# Mutating a nanobody against a Cyclobacterium thioredoxin family protein

The target was a thioredoxin family protein from Cyclobacterium. The nanobody (VHH) sat on a site formed by a β-strand, neighbouring helices and loops, and the N-terminal segment.

Target sequence: MEIMEPLTLKKYLNENPAVLIYFFGEGCGVCQVLYPKIKKLITDEFPKIDLLKLDAGHHLKLAAQLRMLSVPGILLFMEGKEVFRSNGLVSITDIQAQIARPYGFLYGE

Starting nanobody: EVQLVESGGGLVQAGGSLRLSCVASGITNGKLLAAWYRQPPGNERDWVATIPNRSPLYADSVKGRFTVSRDNAKNTLYLQMNSLEPEDTATYYCWDMTDGIWGQGTLVTVSS

This is the structural model for those sequences.
């Protein structure tokens, strides 16, 4: 059984205004380097986003339903809808820019 | 680093109540995003409840009997279990969704 079942995640996304999902995988060195930077970014600049870290190898059904093709995978959901995704290595600056605009619309600025 | 410690398990008669605690340390963002799971003897680990930012989510088997809550100042997740049944017998685990960390579990035994 997957730890986070697709139905459980769907309920989570519908009940929370902003959720960022970080998919990682076994043997993904890029994932290990990138995740601490993502966690720091969310903590410092976007604290209203719920950050979820999921192992893609232990979430095969969920990854398939989300069409997550490779790791690291980053999906941002707002008000239950996907507003941004990224696969592979991207700069923290690019990720920050992609989050900042929809975050500002949702939480006012 | 995030660490989780569950407590509050024990032996209780059917119809009774228990409150489980999951205390987190090493949390850097000021809130615990977590869920309760349970593993009955000889079975797989099953989802029980999740506390997101807003409304809690529950498995159908525990709705109306179990309540989750969170104290962000103490980095603690609670599971209030009422009207316990023998089928609720399991090791209960807390899972931190932000770093993927499990606690060691606390055993709940419900006797008939």
């Amino acid at each position: 059984m997957e730890i986070m079942e697709p139905l459980t995640l769907k309920k989570y996304l519908n009940e929370n205004p902003a959720v960022l999902i970080y998919f990682f995988g076994e043997g993904c060195g890029v994932c290990q380097v990138l995740y601490p930077k993502i966690k720091k970014l969310i903590t410092d600049e976007f604290p209203k986003i719920d950050l979820l870290k999921l192992d893609a190898g232990h979430h095969l059904k969920l990854a398939a339903q989300l069409r997550m093709l490779s790791v690291p995978g980053i999906l941002l959901f707002m008000e239950g809808k996907e507003v941004f995704r990224s696969n592979g290595l991207v700069s923290i600056t690019d990720i920050q820019a992609q989050i900042a605009r929809p975050y500002g619309f949702l939480y006012g600025e | 680093e995030v660490q989780l410690v569950e407590s509050g398990g024990g032996l209780v008669q059917a119809g009774g109540s228990l409150r489980l605690s999951c205390v987190a340390s090493g949390i850097t963002n000021g809130k615990l995003l977590a869920a309760w799971y349970r593993q009955p003897p000889g079975n797989e680990r099953d989802w029980v409840a999740t506390i997101p930012n807003r409304s809690p989510l529950y498995a159908d088997s525990v709705k109306g009997r179990f309540t989750v809550s969170r104290d962000n100042a103490k980095n603690t997740l609670y599971l209030q279990m009422n009207s316990l049944e023998p089928e609720d017998t399991a090791t209960y685990y807390c899972w931190d969704m932000t770093d993927g960390i499990w606690g060691q579990g606390t055993l709940v035994t419900v006797s008939s």

In the starting model, CDR3 lay along the target strand from Leu51 to Leu54, CDR1 met target Thr43 and Asp50, and CDR2 covered the region around target Tyr12. Residues are numbered sequentially along each chain, without an antibody numbering scheme. All structures and changes in binding were computed, and none was checked by experiment. Each variant was made from the best design up to that point, called the parent.

## 1. N29H

N29H in CDR1 was predicted to bind more tightly. Asn29 had rested against target Thr43, and histidine reached both Thr43 and Lys39. The ring may have covered more of that helix, outweighing a contact lost between binder Trp95 and target Met4. This variant became the parent.

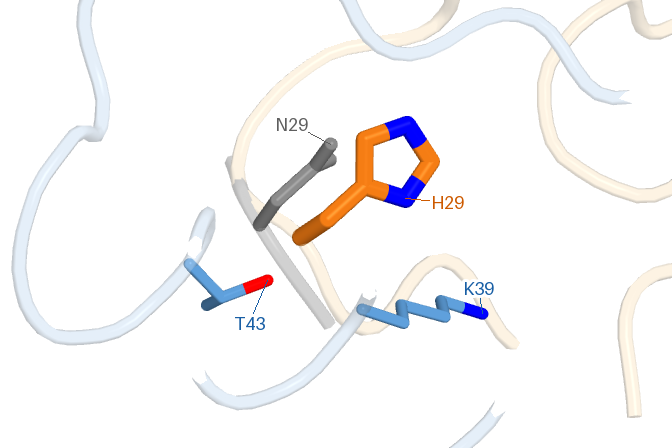
N29H beside target Lys39 and Thr43, with the old side chain in gray, the new one in orange and target residues in blue. Here and below, any dashes link polar atoms that lie close in one sampled model; a bond that most other predictions lack is treated as absent in the text.

## 2. S55M

With S55M in CDR2, computed binding went up. The backbone hydrogen bond to target Glu15 remained, and methionine also lay against that residue, probably using the nonpolar stem of the glutamate that serine was too short to cover. The mutation was carried forward with N29H.

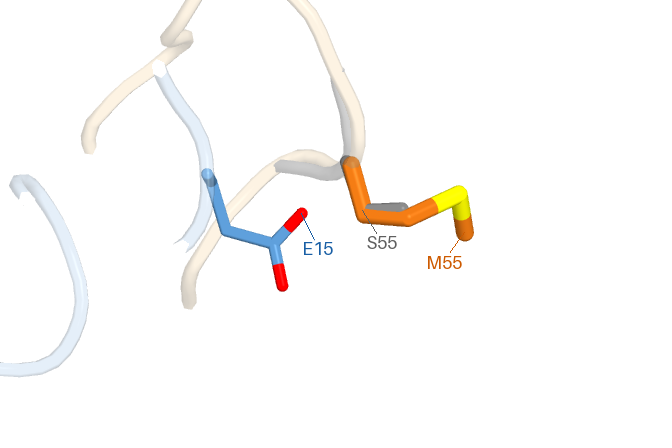
S55M beside target Glu15.

## 3. W95F/M97L/T98M

The CDR3 combination W95F/M97L/T98M was predicted to bind more weakly. Trp95 had spanned target Ile3, Met4 and Leu54, whereas the smaller phenylalanine reached only Ile3. Leu97 exchanged target Tyr12 for Leu52, and Met98 lacked the hydroxyl that had bonded to the backbone of target Leu51. Any of these could have contributed, and the parent was kept.

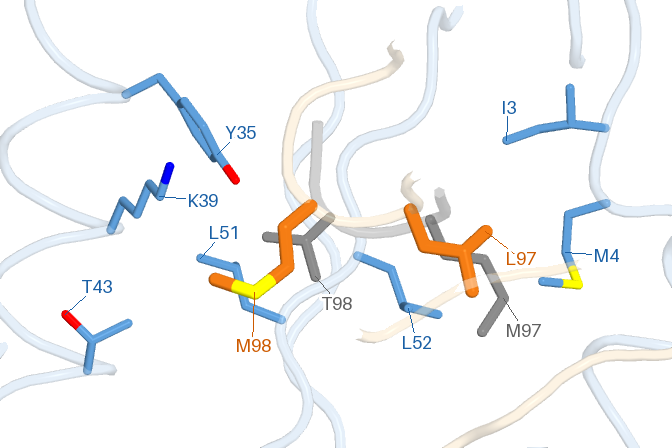
M97L and T98M, with target residues including Tyr35, Lys39, Leu51 and Leu52.

## 4. T28H

T28H was predicted to be strongly deleterious. Thr28 had hydrogen-bonded to target Lys39, but histidine found no lasting partner. Binder Asn53 and Met55 also lost hydrogen bonds to target Asn16 and Glu15, suggesting that the disturbance spread beyond CDR1.

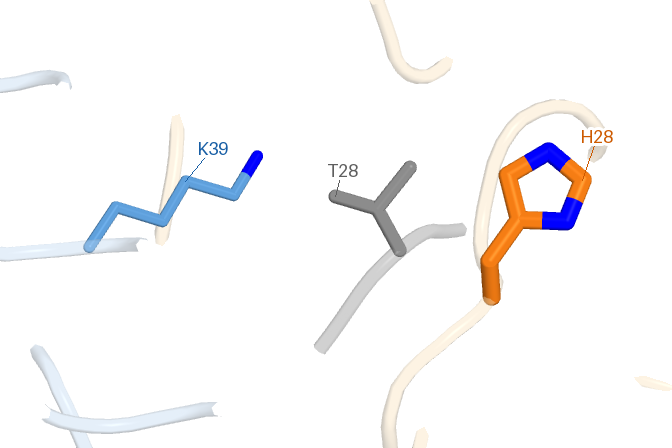
T28H near target Lys39.

## 5. H29Y/P52V/R54K

Computed binding fell sharply with H29Y/P52V/R54K. In the parent, His29 touched target Lys39, Pro52 lay against target Tyr12 and Glu15, and Arg54 formed a salt bridge with target Glu79. The variant could not be placed reliably on the target, so which of these interactions suffered remained unknown.

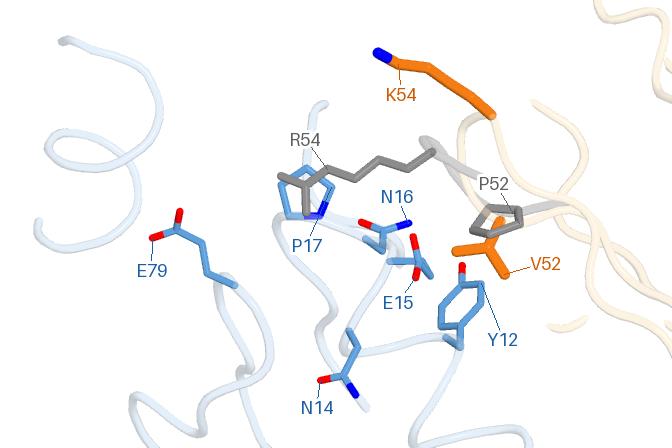
P52V and R54K, with target residues including Tyr12, Glu15 and Glu79.

## 6. D99E

D99E was predicted to bind worse. Both aspartate and the longer glutamate formed a salt bridge with target Lys39, so the contacts did not explain the drop. The parent kept Asp99.

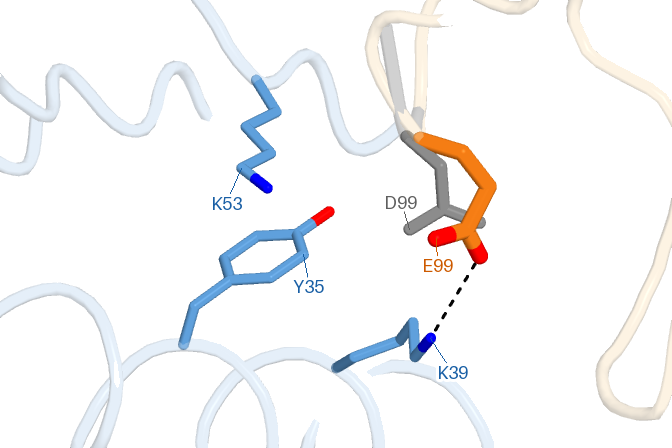
D99E with target Tyr35, Lys39 and Lys53.

## 7. T28P/T50D/M97R

T28P/T50D/M97R was predicted to bind far more weakly and gave no dependable bound model. Proline removed the hydroxyl available to target Lys39, while binder Thr50 and Met97, which had both touched target Tyr12, became charged. Burying charges there may have been costly, but the mutations were not separated.

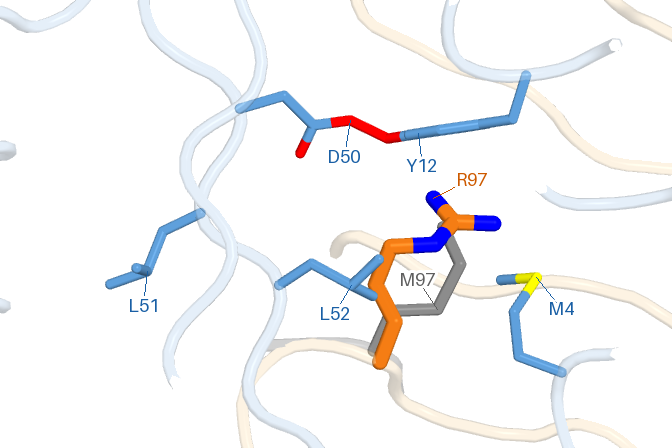
M97R with target residues including Tyr12, Asp50 and Leu52.

## 8. T98Y

T98Y alone sent computed binding steeply down, leaving the binding geometry uncertain. Thr98 had nestled against target Leu51 and hydrogen-bonded to its backbone. Tyrosine also has a hydroxyl, but probably held it too far out to make that bond.

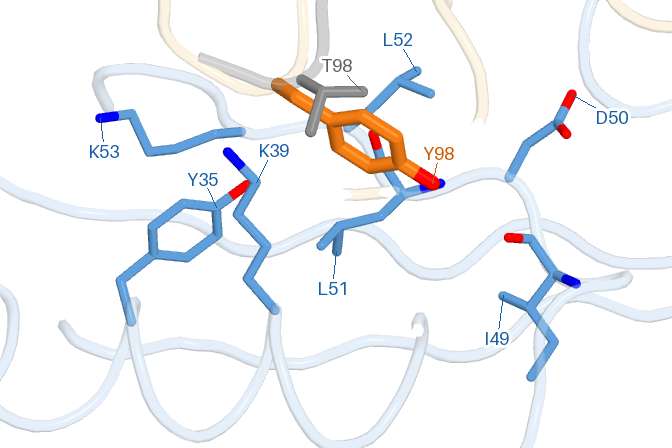
T98Y overlaid on the parent's pose, near target Tyr35, Lys39 and Leu51.

## 9. P52L/N53Y/L57Y

The CDR2 variant P52L/N53Y/L57Y was predicted to bind much worse. Binder Pro52 and Leu57 had lain against target Tyr12 and Glu15, and Asn53 had hydrogen-bonded to target Asn16. The larger side chains may have crowded this surface, although there was no trustworthy pose to show it.

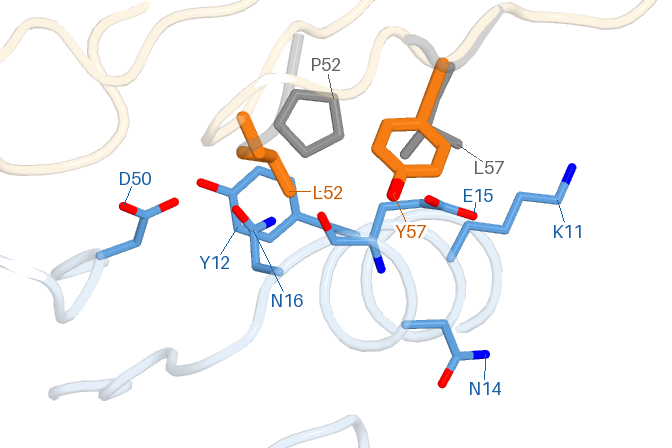
L57Y and P52L overlaid on the parent's pose, near target Lys11, Tyr12 and Glu15.

## 10. K31Y/L57R/W95M

K31Y/L57R/W95M was predicted to be highly deleterious, and its placement was unresolved. It removed the charge paired with target Asp50, put a positive charge near target Lys11, and took away the indole covering target Ile3, Met4 and Leu54. Each was a plausible cost.

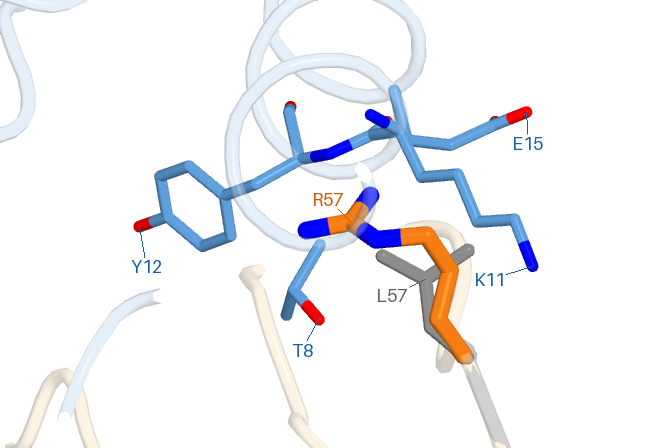
L57R from the triple mutant overlaid on the parent's pose, with target Thr8, Lys11, Tyr12 and Glu15.

## 11. L57R

L57R by itself was also predicted to bind far more weakly, so it could have accounted for the drop in variant 10 without clearing the other mutations. Leucine had fitted against target Lys11, Tyr12 and Glu15. No reliable complex emerged, but lost nonpolar packing or repulsion from Lys11 may have outweighed any attraction to Glu15.

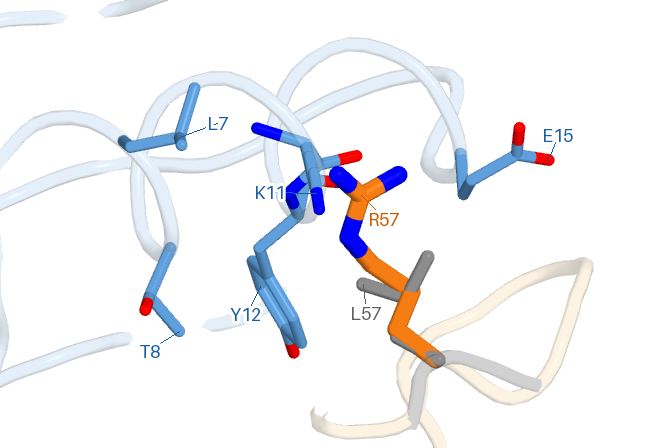
L57R overlaid on the parent's pose, near target Lys11, Tyr12 and Glu15.

## 12. H29N/M55T/T98R

Computed binding dropped a long way with H29N/M55T/T98R. This variant reversed N29H, shortened the side chain lying on target Glu15, and replaced the threonine bonded to target Leu51. Its new contacts were too uncertain to read, and no single mutation could be blamed.

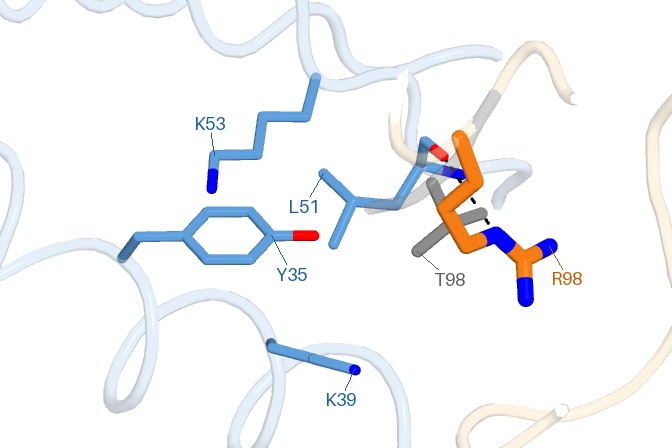
T98R with target Tyr35, Lys39, Leu51 and Lys53.

## 13. R54Y

R54Y was predicted to bind more weakly. Tyrosine stayed against target Pro17 and made a backbone hydrogen bond to target Asn16, but lost arginine's contacts with Glu15 and its salt bridge to Glu79. The bridge between binder Lys31 and target Asp50 also disappeared as binder Asn53 moved toward Asp50. The cost may therefore have included this wider rearrangement.

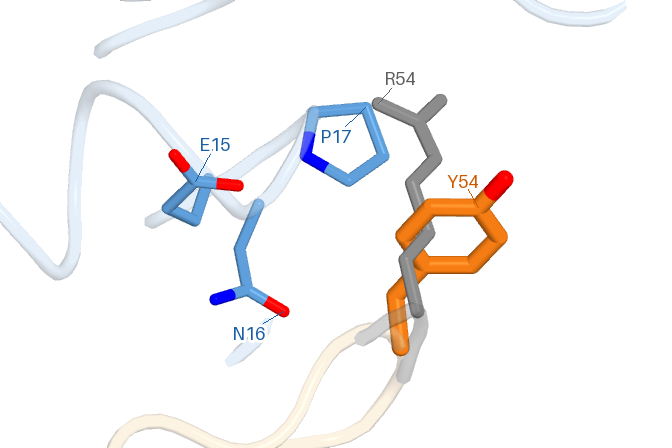
R54Y with target Glu15, Asn16 and Pro17, the parent overlaid on the variant's pose.

## 14. L33V/N53Q/M97L

L33V/N53Q/M97L was predicted to bind far worse. Val33 still touched target Asp50. Gln53 left target Asn16 and Pro17 and bonded instead to Asp50 and the backbones of Pro47 and Ile49, while binder Leu97 again traded target Tyr12 for Leu52. Binder Met55 also lost its hydrogen bond to target Glu15. The new polar contacts apparently did not compensate for what was lost.

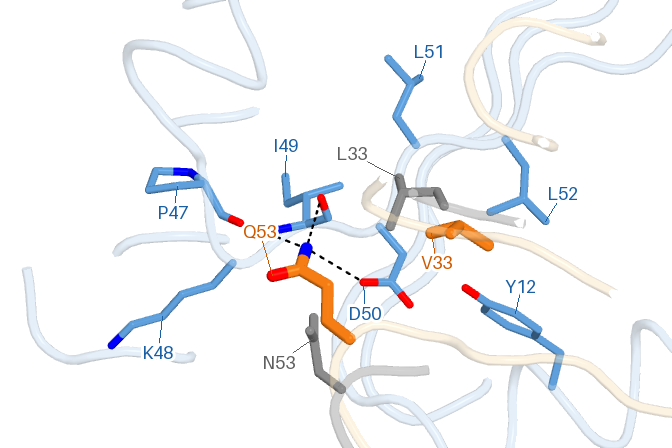
N53Q and L33V near target Pro47, Ile49 and Asp50, the parent overlaid on the variant's pose.

## 15. T28L/K31Q/T98V

With T28L/K31Q/T98V, computed binding went far down and no convincing pose was found. The mutations removed the polar groups that had engaged target Lys39, Asp50 and the Leu51 backbone, respectively. Valine mimics threonine's shape without its hydroxyl, but its share of the loss was not isolated.

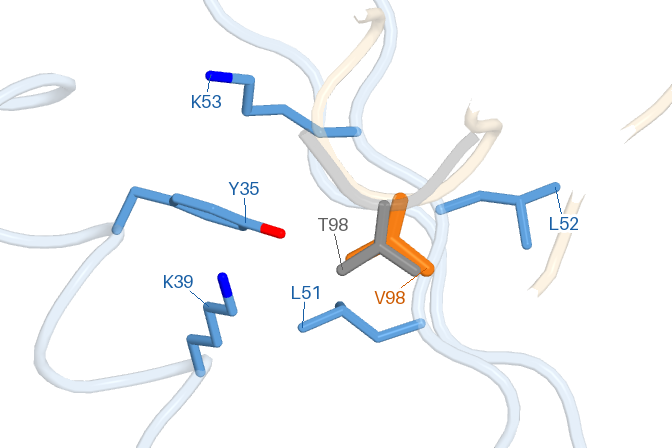
T98V overlaid on the parent's pose, near target Tyr35, Lys39 and Leu51.

## 16. P52A/N53Q/D99E

P52A/N53Q/D99E was predicted to bind better and became the parent. Ala52 only grazed target Glu15 and Asn16. Gln53 reached target Asp50 while staying on Asn16 and Pro17, unlike in variant 14. Glu99 kept the salt bridge to target Lys39, and binder Arg54 gained a hydrogen bond to the backbone of target Asn14, though binder Lys63 came near the like-charged target Lys11.

Removing the proline may have let CDR2 accommodate the longer glutamine. However, the gain could only be assigned to the whole set, and D99E alone had been predicted to be deleterious.

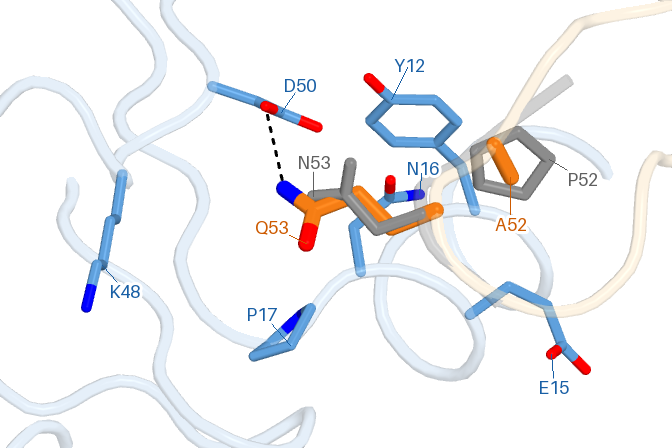
N53Q and P52A, with target residues including Glu15, Asn16, Pro17 and Asp50.

## 17. R54Y

On the new parent, R54Y was predicted to be neutral. Tyrosine lost the links to target Asn14 and Glu79, and binder Gln53 lost its bond to target Asp50. This time, though, Tyr54 kept the backbone hydrogen bond and packing with target Glu15, along with the Pro17 contact. Staying on Glu15 may thus have mattered more than the salt bridge. Arg54 was retained.

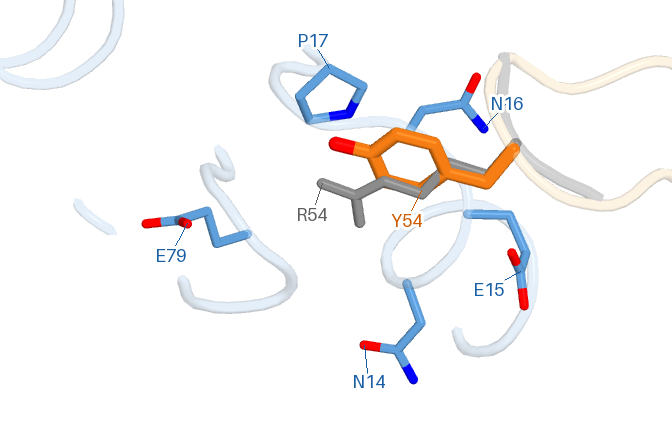
R54Y with target Asn14, Glu15, Asn16, Pro17 and Glu79.

## 18. R54S

R54S lowered computed binding. Serine gave up arginine's contacts and made only a backbone hydrogen bond to target Asn16, while binder Gln53 drifted from target Asn16 and Pro17 toward Lys48. A large side chain at position 54 probably helped keep the loop seated.

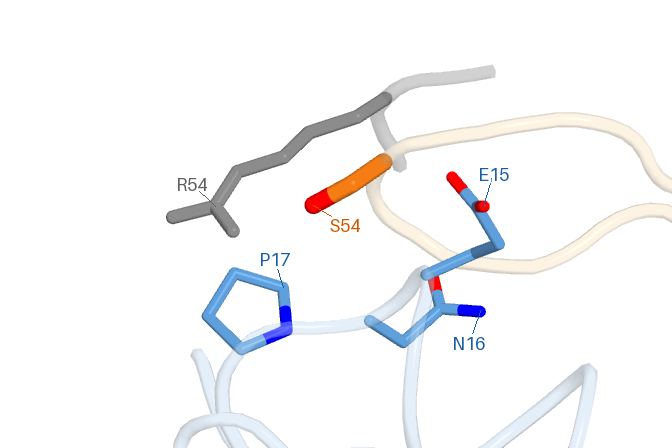
R54S with target Glu15, Asn16 and Pro17, the parent overlaid on the variant's pose.

## 19. L32I/R54K/T98Y

L32I/R54K/T98Y was predicted to bind much more weakly. Binder position 32 had no persistent target contact before or after. Lys54 held target Glu15 but lost Asn14, Pro17 and Glu79. Tyr98 reached target Lys39 and Thr43 but gave up the bond to the Leu51 backbone. Variant 8 made T98Y a likely contributor.

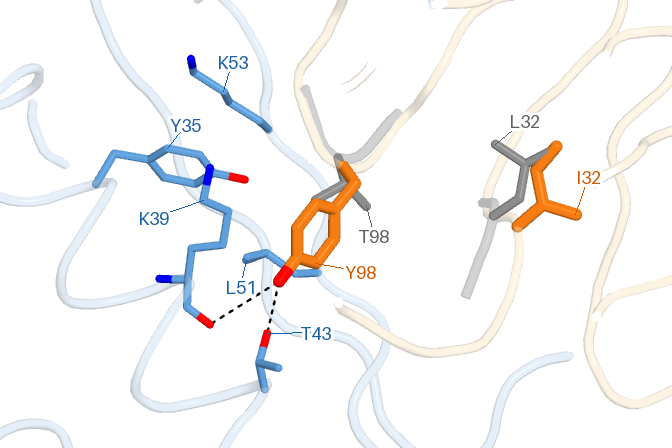
T98Y and L32I, with target residues including Lys39, Thr43 and Leu51.

## The best design and what the target favored

The best design was variant 16, carrying N29H/P52A/N53Q/S55M/D99E. It was predicted to bind far more tightly than the starting nanobody, and its interface was modelled with confidence.

Final nanobody: EVQLVESGGGLVQAGGSLRLSCVASGITHGKLLAAWYRQPPGNERDWVATIAQRMPLYADSVKGRFTVSRDNAKNTLYLQMNSLEPEDTATYYCWDMTEGIWGQGTLVTVSS

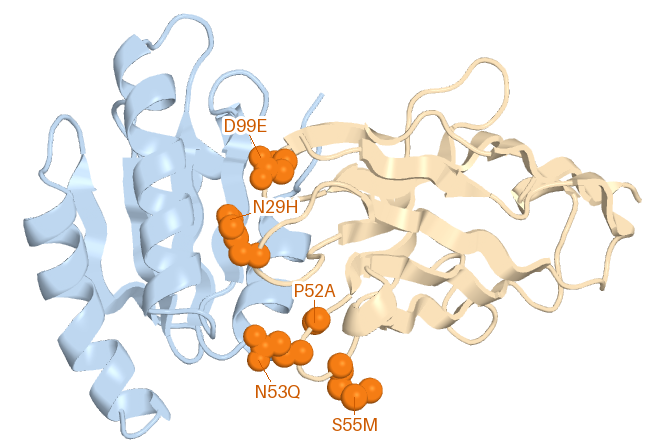
The final complex, with the target in pale blue, the binder in pale orange and side chains that differ from the start as orange spheres.

In CDR3, the predictions favored a compact hydroxyl-bearing residue at 98, where threonine bonded to the backbone of target Leu51. They also favored a broad aromatic at 95 over target Ile3, Met4 and Leu54, and methionine at 97 against target Tyr12, although both were changed only in combinations. An acid at 99 paired with target Lys39, with no evidence that glutamate was itself preferable.

In CDR2, they favored nonpolar side chains along the target helix, namely binder Met55 and Leu57, and a large residue at 54 that stayed on target Glu15 and Pro17. Glutamine at 53 was favored only in the company of Ala52 and Glu99. In CDR1, the preferred designs had threonine at 28, histidine at 29 and a lysine at 31 paired with target Asp50. Framework Tyr37, Trp47 and Trp102 contacted target Ile3 or Thr8 but were never varied.

The predictions argued against histidine at binder position 28, serine at 54, arginine at 57 and tyrosine at 98. They also favored retesting a mutation once its neighbours had changed, since R54Y and N53Q made different contacts in different backgrounds.